A phenylalanine, next to a proline in a surface loop, marked this site on the C1q domain of human collagen alpha-2(VIII). Charged and polar residues lay around it.

Target: SAHATPAFTAVLTSPFPASGMPVKFDRTLYNGHSGYNPATGIFTCPVGGVYYFAYHVHVKGTNVWVALYKNNVPATYTYDEYKKGYLDQASGGAVLQLRPNDQVWVQMPSDQANGLYSTEYIHSSFSGFLLCPT

The binder was an antibody Fv, with heavy chain (HC) and light chain (LC) each numbered sequentially.

Starting design: VH: QVQLVQSGAEVKKPGASVKVSCKASGYRVTYFSMHWVRQAPGQGLEWMGYISPNAGKAKYNEKFKGKATMTSDTSASTAYMELSSLRSDDTAVYYCARISYDYARTFAYWGQGTTVTVSS VL: DIVMTQSPSTLSASVGDRVTITCKASQSIDSKLAWYQQKPGKAPKLLISDADDLQSGVPSRFSGSGSGTEFTLTISSLQPDDFATYFCQQKNSYPLTFGQGTKLEIK

Computed backbone of the complex, before any changes:
């Protein structure tokens, strides 16, 4: 049988997703073990182990504040200020130990800083992969 | 092309309630929140809040908490705003609005407005 | 809440005039301001976002400027179609708030 390592990269193709819920990166570039669900924006851990996650978000129109969540608890935060005339990118990530069925996603905790921007040709993204099983 | 079509005008007595609908087309309704803006006769515009694509998550301007309840039915591509315990000063035109594709928090698309008249 | 104050409340002008409408914010909003035009019985129409970005399909006689707390909307040569009420809106923070409006009337 084929052994796909749990790994994914997904991009966002539309601007200004809702805050207070997982950002739905709606197009997958790769989705091994099908751990990432583009309809929900949630990665569900298929194999227990140590994972690396990264996100890259563009900011436009207002500031952006995002967090990487594990099981609805924020693990790390990233903030960037919108400056008119610039399309800036902010990035963050973390190494996380996961058990099977643990969930990881990117979310804007507040709509006060919800300027997350994407288009068909300017992609914010979310990626993760298994470093080693445990 | 984005269209927002609202329900028709309503005349109500004080103490009643009214539910205004806003049917959206021309975009993926699960990707954008629906905002509501009111305009009392001869007055300016007041932002009332929004209902997110996740139907359990509404944000209200504090002024309208307890007065307005915002919901959505994504399968019908329709957002709703209910006003309860109507008073004469709830008389206004109520608009639904969606943000611009290019500019955050900026209303590029508006419904035609629903006039709610509360007469004592 | 951020209070948006427009001046003047009413402005009388003639076709061909250059007119300026001012909007003040109670605190800095950087360039996070939009302008709308509203005619009687109609929904508002977005003219300008981010203080000076003219929307597609809006005539080039409209322009916006300002940052921080003071903003202006300018119509360089007034046309009959421009007689309407104009609103500014801050988008810096929730709740989103509008100015009280400026009614532009024919002289």
């Amino acid at each position: 049988s084929a052994h796909a390592t749990p790994a994914f990269t997904a991009v966002l193709t539309s601007p200004f997703p809702a805050s207070g819920m997982p950002v739905k990166f709606d197009r997958t570039l790769y989705n091994g073990h099908s751990g990432y669900n583009p309809a929900t924006g949630i990665f569900t851990c298929p194999v227990g182990g140590v994972y690396y996650f990264a996100y890259h978000v563009h900011v436009k129109g207002t500031n952006v504040w995002v967090a990487l969540y594990k099981n609805n608890v924020p693990a790390t935060y990233t903030y960037d200020e919108y400056k008119k005339g610039y399309l800036d990118q902010a990035s963050g990530g973390a190494v996380l130990q996961l058990r099977p069925n643990d969930q990881v996603w990117v979310q804007m905790p507040s709509d006060q800083a919800n300027g997350l921007y994407s288009t068909e040709y300017i992609h914010s993204s979310f990626s993760g992969f298994l470093l080693c099983p445990t | 092309q984005v269209q927002l079509v609202q329900s028709g005008a309503e005349v109500k007595k004080p103490g009643a309630s009214v539910k205004v609908s806003c049917k959206a087309s021309g975009y993926r309704v699960t990707y954008f929140s629906m905002h509501w803006v009111r305009q009392a006769p001869g007055q300016g515009l007041e932002w009332m809040g929004y209902i997110s694509p996740n139907a359990g998550k509404a944000k209200y301007n504090e002024k309208f908490k307890g007065k307005a309840t915002m919901t959505s039915d994504t399968s019908a591509s329709t957002a709703y705003m209910e006003l309860s315990s109507l008073r004469s000063d709830d008389t206004a035109v109520y608009y639904c609005a969606r943000i611009s594709y290019d500019y955050a928090r900026t209303f590029a698309y508006w419904g035609q407005g629903t006039t709610v008249t509360v007469s004592s | 809440d951020i209070v948006m104050t427009q001046s003047p409340s009413t402005l009388s002008a003639s076709v061909g005039d250059r007119v300026t409408i001012t909007c003040k914010a109670s605190q800095s909003i950087d360039s996070k301001l939009a302008w709308y035009q509203q005619k009687p019985g109609k929904a508002p129409k977005l003219l300008i976002s981010d203080a000076d970005d003219l929307q597609s399909g809006v005539p080039s006689r409209f322009s916006g400027s300002g940052s921080g707390t003071e903003f202006t909307l300018t119509i360089s040569s007034l046309q009959p179609d421009d007689f309407a009420t104009y609103f500014c809106q801050q988008k810096n923070s929730y709740p989103l708030t509008f100015g009280q409006g400026t009614k532009l009337e024919i002289k």

All structures and all effects on binding were computed predictions, and none was measured. Each step modified the best design so far, called the template. Residues with no chain label belong to the target.

At the start, HC I99 and HC A104 rested against F16, and HC Y101 against P15. HC K59 formed a salt bridge with D111, while HC R105 and LC Y94 hydrogen-bonded to the same loop. LC D52 and LC D53 paired with K84.

The first step changed S to N at HC position 52 and K to E at HC position 57. The serine had no lasting contact, and the lysine hydrogen-bonded to the G20 backbone. With these substitutions, predicted binding came out about equal to that of the template, which was kept. The asparagine reached M21 and bonded to the S19 backbone, while the glutamate found no partner, so a gain may have offset a loss.

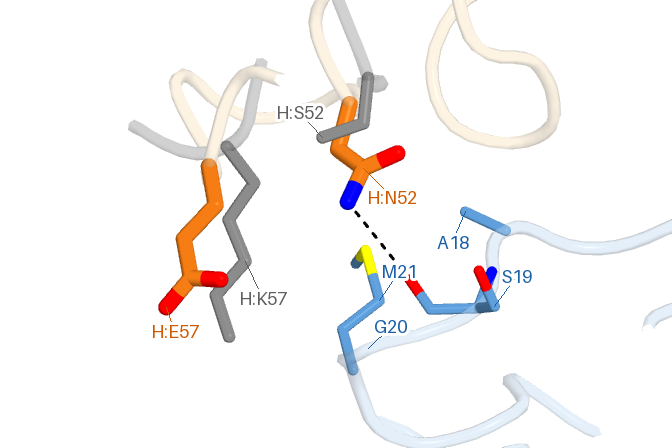
HC S52N and K57E near target S19, G20 and M21, with old side chains gray, new ones orange and target residues blue. These views use one predicted model apiece and draw its polar contacts as dashes; some don't hold up in repeat predictions, and the text doesn't count them.

The second step changed N to S at HC position 54 and K to L at LC position 32. The asparagine had grazed M21, and the lysine G61, T62, N63 and Y82. In the model, this variant looked like a better binder, and it became the template. The serine settled against M21, the leucine lightly touched G61 and Y82, and LC D50 gained a backbone hydrogen bond with K84. Removing a positive charge near a lysine-bearing surface may have helped, but neither substitution was tested alone.

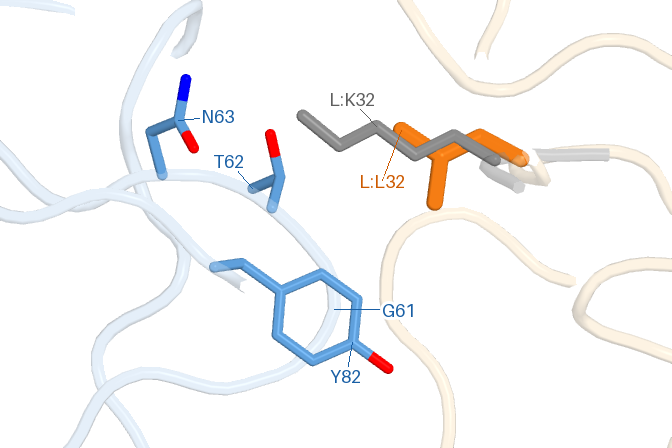
LC K32L beside target G61, T62, N63 and Y82.

The third step changed Y to E at position 31, Y to V at position 101 and D to S at position 102, all in HC. These residues had engaged, respectively, S14 and D26, P15 and T119, and K60. Predicted recognition of the target was poorer, and the variant was dropped. The glutamate held S14 but not D26, the valine only brushed P15, F16 and Y117, and the serine preserved the backbone bond to K60. Lost packing around P15 may have contributed.

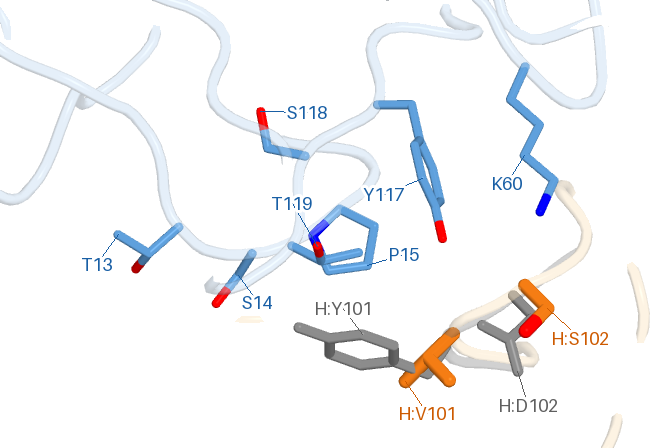
HC Y101V and D102S with target P15, K60, Y117 and T119.

The fourth step changed K to R at HC position 57, Y to E at HC position 101 and L to F at LC position 32. The tyrosine had lain against P15 and T119, while the lysine skimmed G20 and the leucine G61 and Y82. Computed binding came out weaker than for the template. The phenylalanine pressed against G61, T62 and Y82, but the glutamate made only faint contact, and HC Y50 lost its bond to D111. The cost could not be assigned to any one substitution.

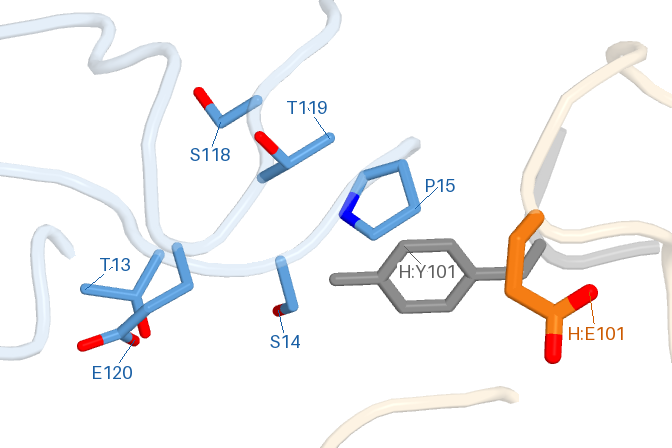
HC Y101E near target P15, T119 and E120.

The fifth step changed F to L at HC position 32, which had rested on P15, and S to Q at HC position 54, which had rested on M21. The modelled variant looked like neither a better nor a worse binder, so the template stayed. The leucine loosened its hold on P15, but HC Y31 moved in there and the glutamine spanned A18 and M21, probably in compensation.

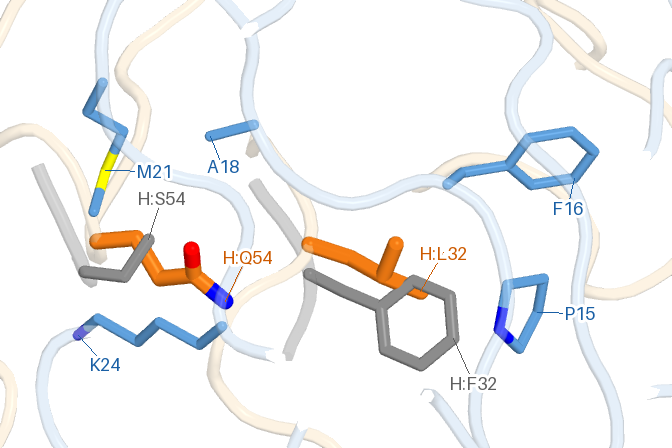
HC S54Q and F32L with target P15, F16, A18 and M21.

The sixth step changed R to G at HC position 105, L to T at LC position 32 and Y to H at LC position 94. The arginine had touched T62 and hydrogen-bonded to N114 and the backbone of D111 and Q112. The tyrosine had also engaged D111 and Q112, and the leucine had grazed G61 and Y82. Predicted recognition was far poorer. The binder could not be placed reliably, so no new contacts could be read. A plausible cause was the joint removal of two large side chains that held the D111 loop.

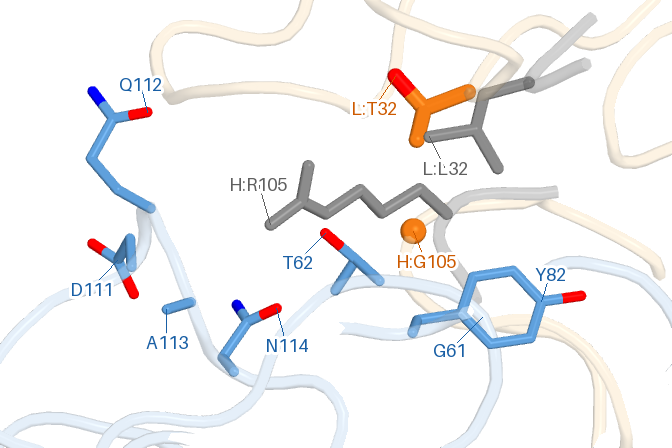
HC R105G and LC L32T with target G61, T62, D111, Q112 and N114.

The seventh step changed Y to S at position 31, Y to P at position 101 and A to F at position 104, all in HC. The first tyrosine had engaged S14 and D26, the second P15 and T119, and the alanine F16 and G61. Predicted binding came out stronger, and this variant became the template. The phenylalanine kept the alanine's contacts and extended to T62 and N114, while the proline made only glancing ones. The serine formed a backbone hydrogen bond with S14, and HC R28 now bonded to T13 and paired with D26. The ring probably filled spare room beside F16, although the gain belonged to the three substitutions together.

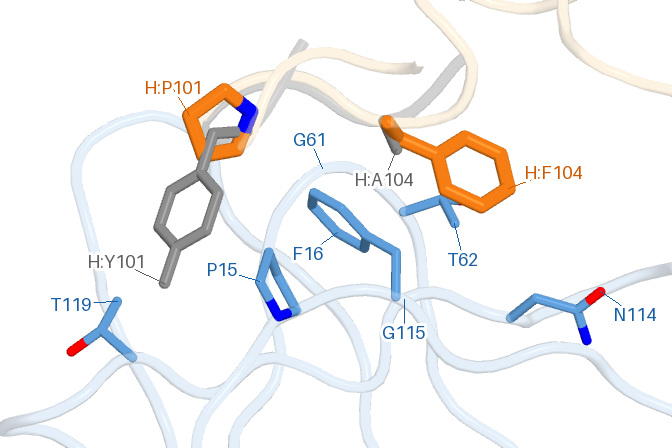
HC A104F and Y101P with target P15, F16, G61, T62 and N114.

The eighth step changed F to P at HC position 104 and K to Y at LC position 91. The phenylalanine had covered F16, G61, T62 and N114, and the lysine had no stable partner. The variant looked about as good a binder as the template in the prediction, and was not adopted. The proline retained all but N114, the tyrosine brushed G61, and HC Y50 regained D111. A compact nonpolar ring apparently sufficed in this combination.

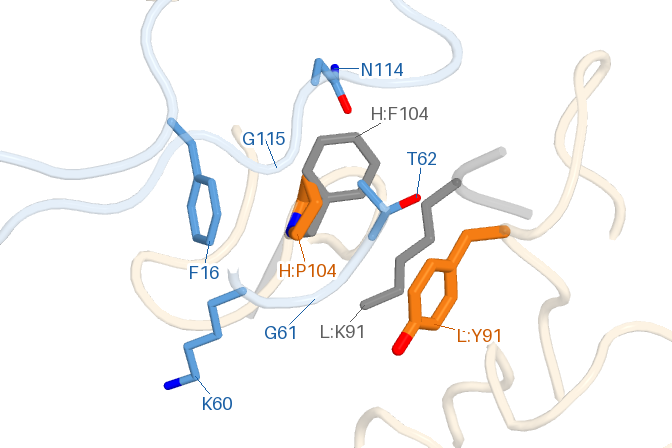
HC F104P and LC K91Y near target F16, G61, T62 and N114.

The ninth step changed only L to F at LC position 32, where the leucine had lightly touched G61 and T62. Computed recognition was far poorer. The ring lay against T62, while HC R28 lost T13 and HC A55 lost M21. These losses on the other chain suggested that the added bulk shifted the whole Fv.

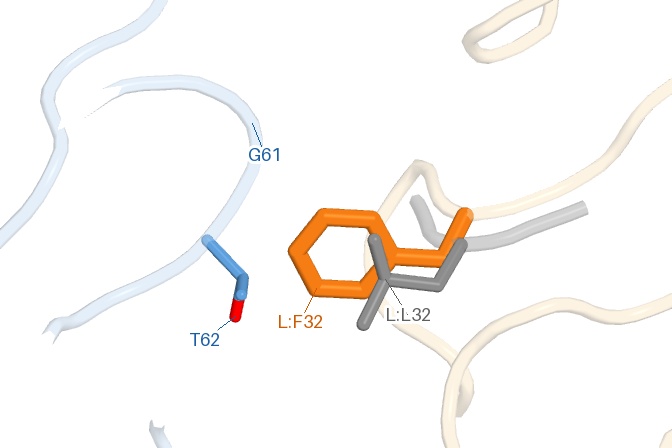
LC L32F beside target G61 and T62.

The tenth step changed S to D at HC position 33, which had no steady contact, and F to P at HC position 104, which had spanned F16, G61, T62 and N114. The modelled variant looked like a worse binder than the template. The proline kept only F16 and G61, the aspartate scarcely reached A18, and HC R28 let go of T13 and D26. Since proline had been tolerated earlier, an unpaired carboxylate or the absence of LC Y91 may have made the difference.

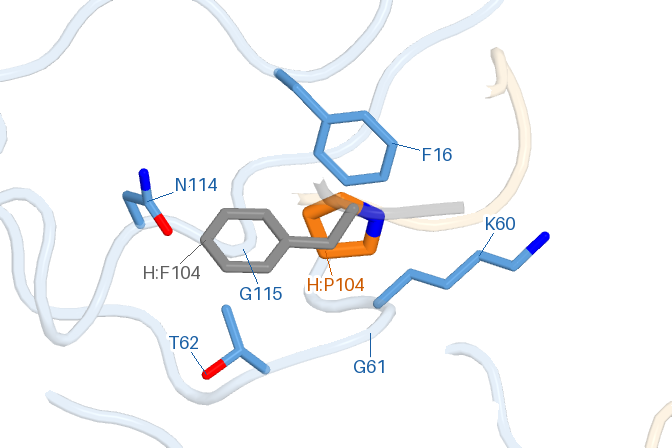
HC F104P with target F16, G61, T62 and N114.

The eleventh step changed P to E at HC position 101, where the proline had skimmed P15, F16 and Y117. Predicted recognition was better, and the substitution entered the template. The glutamate skimmed the same residues and formed no salt bridge, so the contacts did not explain the gain. It had also appeared in the weaker variant of the fourth step, a warning against judging one substitution by a combination.

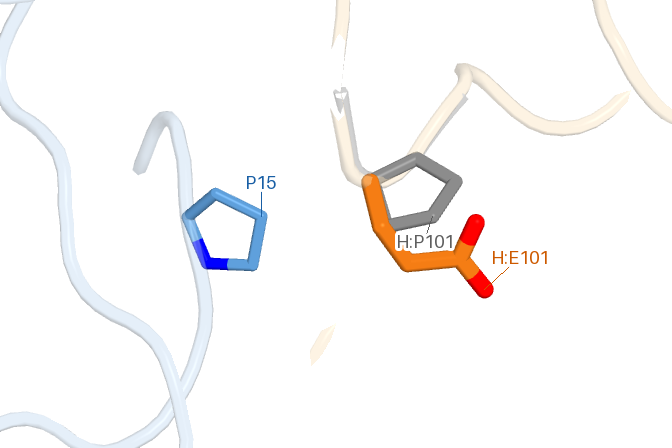
HC P101E beside target P15.

The twelfth step changed E to Y at HC position 101, F to P at HC position 104 and N to D at LC position 92. The glutamate had grazed P15, F16 and Y117, the phenylalanine had covered F16, G61, T62 and N114, and the asparagine had made a backbone hydrogen bond with Q112. Computed binding came out far weaker than for the template. The tyrosine recovered packing against P15, but the proline missed N114 and the aspartate lost the Q112 bond. A looser grip on that loop, perhaps with repulsion from D111, could have been responsible.

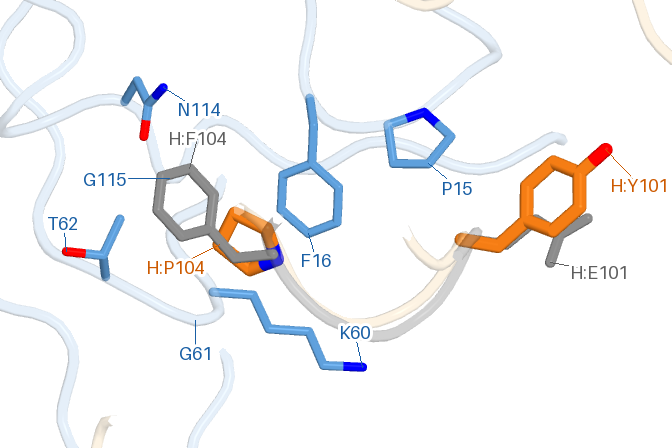
HC F104P and E101Y with target P15, F16, G61, T62 and N114.

The thirteenth step changed S to R at HC position 31, where the serine had just reached S14. In the prediction, the variant looked like a worse binder. The arginine engaged S14 and paired with E120 but sat near the like charge of R27, and HC R28 lost T13 and D26. The new arginine seemed to displace a more useful one.

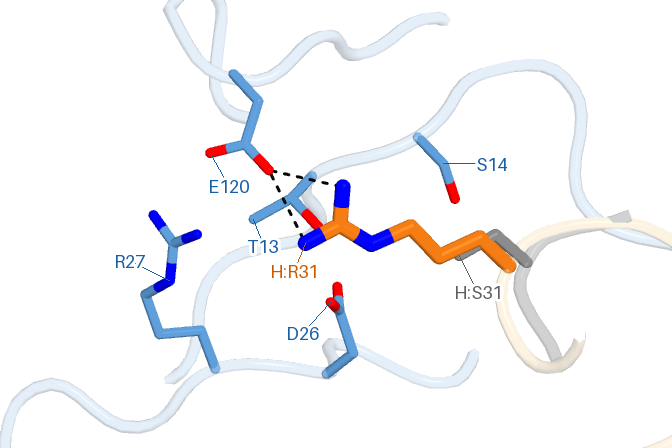
HC S31R with target T13, S14, D26, R27 and E120.

The fourteenth step changed L to F at LC position 32 in the current template, where the leucine rested on T62. Modelled recognition was poorer. The ring also rested on T62, and although some contacts formed elsewhere, HC A55 lost M21, HC D102 lost K60 and LC S93 lost Q112. Bulk here again appeared to disturb the wider fit.

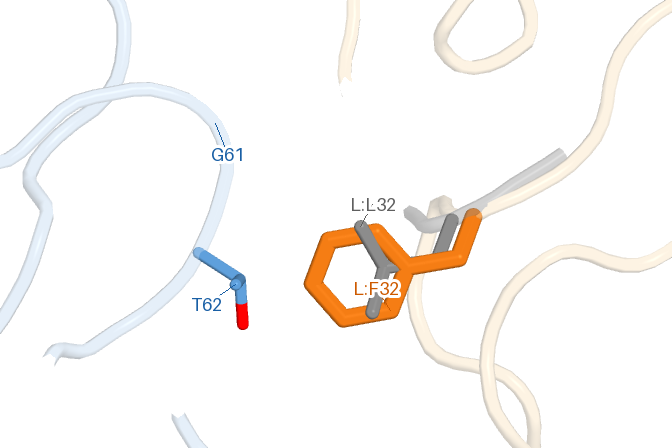
LC L32F near target G61 and T62.

The fifteenth step changed R to T at HC position 28 and K to R at HC position 59. The original arginine had bonded to T13 and paired with D26, despite lying near R27, and the lysine had paired with D111. Predicted binding came out weaker than for the template. HC R59 preserved the D111 salt bridge, whereas the threonine made no lasting contact, which pointed to HC position 28 as the likelier cause.

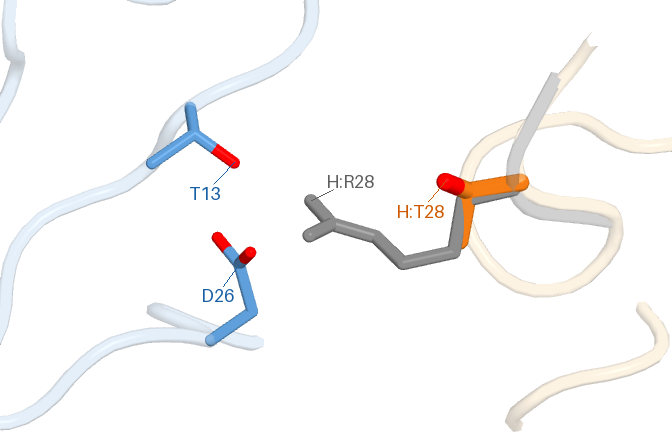
HC R28T with target T13 and D26.

The best design was therefore that of the eleventh step, carrying HC S31, HC S54, HC E101, HC F104 and LC L32. It was predicted to bind far better than the starting design, with moderate confidence in the modelled interface.

Final design: VH: QVQLVQSGAEVKKPGASVKVSCKASGYRVTSFSMHWVRQAPGQGLEWMGYISPSAGKAKYNEKFKGKATMTSDTSASTAYMELSSLRSDDTAVYYCARISEDYFRTFAYWGQGTTVTVSS VL: DIVMTQSPSTLSASVGDRVTITCKASQSIDSLLAWYQQKPGKAPKLLISDADDLQSGVPSRFSGSGSGTEFTLTISSLQPDDFATYFCQQKNSYPLTFGQGTKLEIK

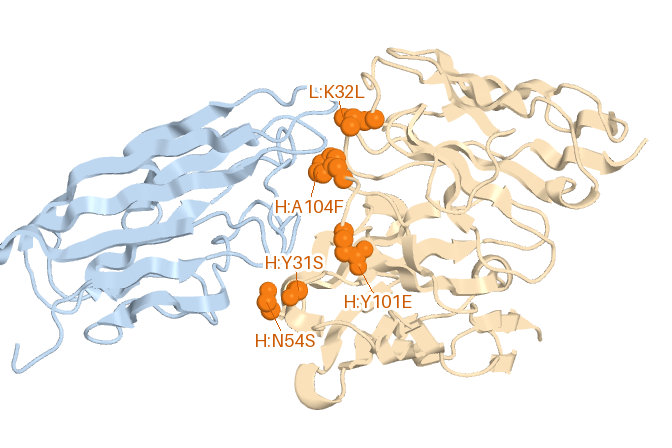
The final complex, with the target pale blue, the binder pale orange and side chains that differ from the start as orange spheres.

The predictions favored a nonpolar centre, with HC F32 on P15 and with HC I99 and a ring at HC position 104, most dependably phenylalanine, on F16. Around it they favored complementary charges: HC R28 for D26, HC K59 for D111, and LC D52 and LC D53 for K84. The loop from D111 to N114 was best held by the hydrogen bonds and packing of HC R105 and LC positions 92 to 94. Leucine suited LC position 32, and glutamate was preferred to proline at HC position 101 for no visible reason. The predictions disfavored phenylalanine at LC position 32, arginine at HC position 31, and combinations that removed HC R28 or stripped partners from the D111 loop.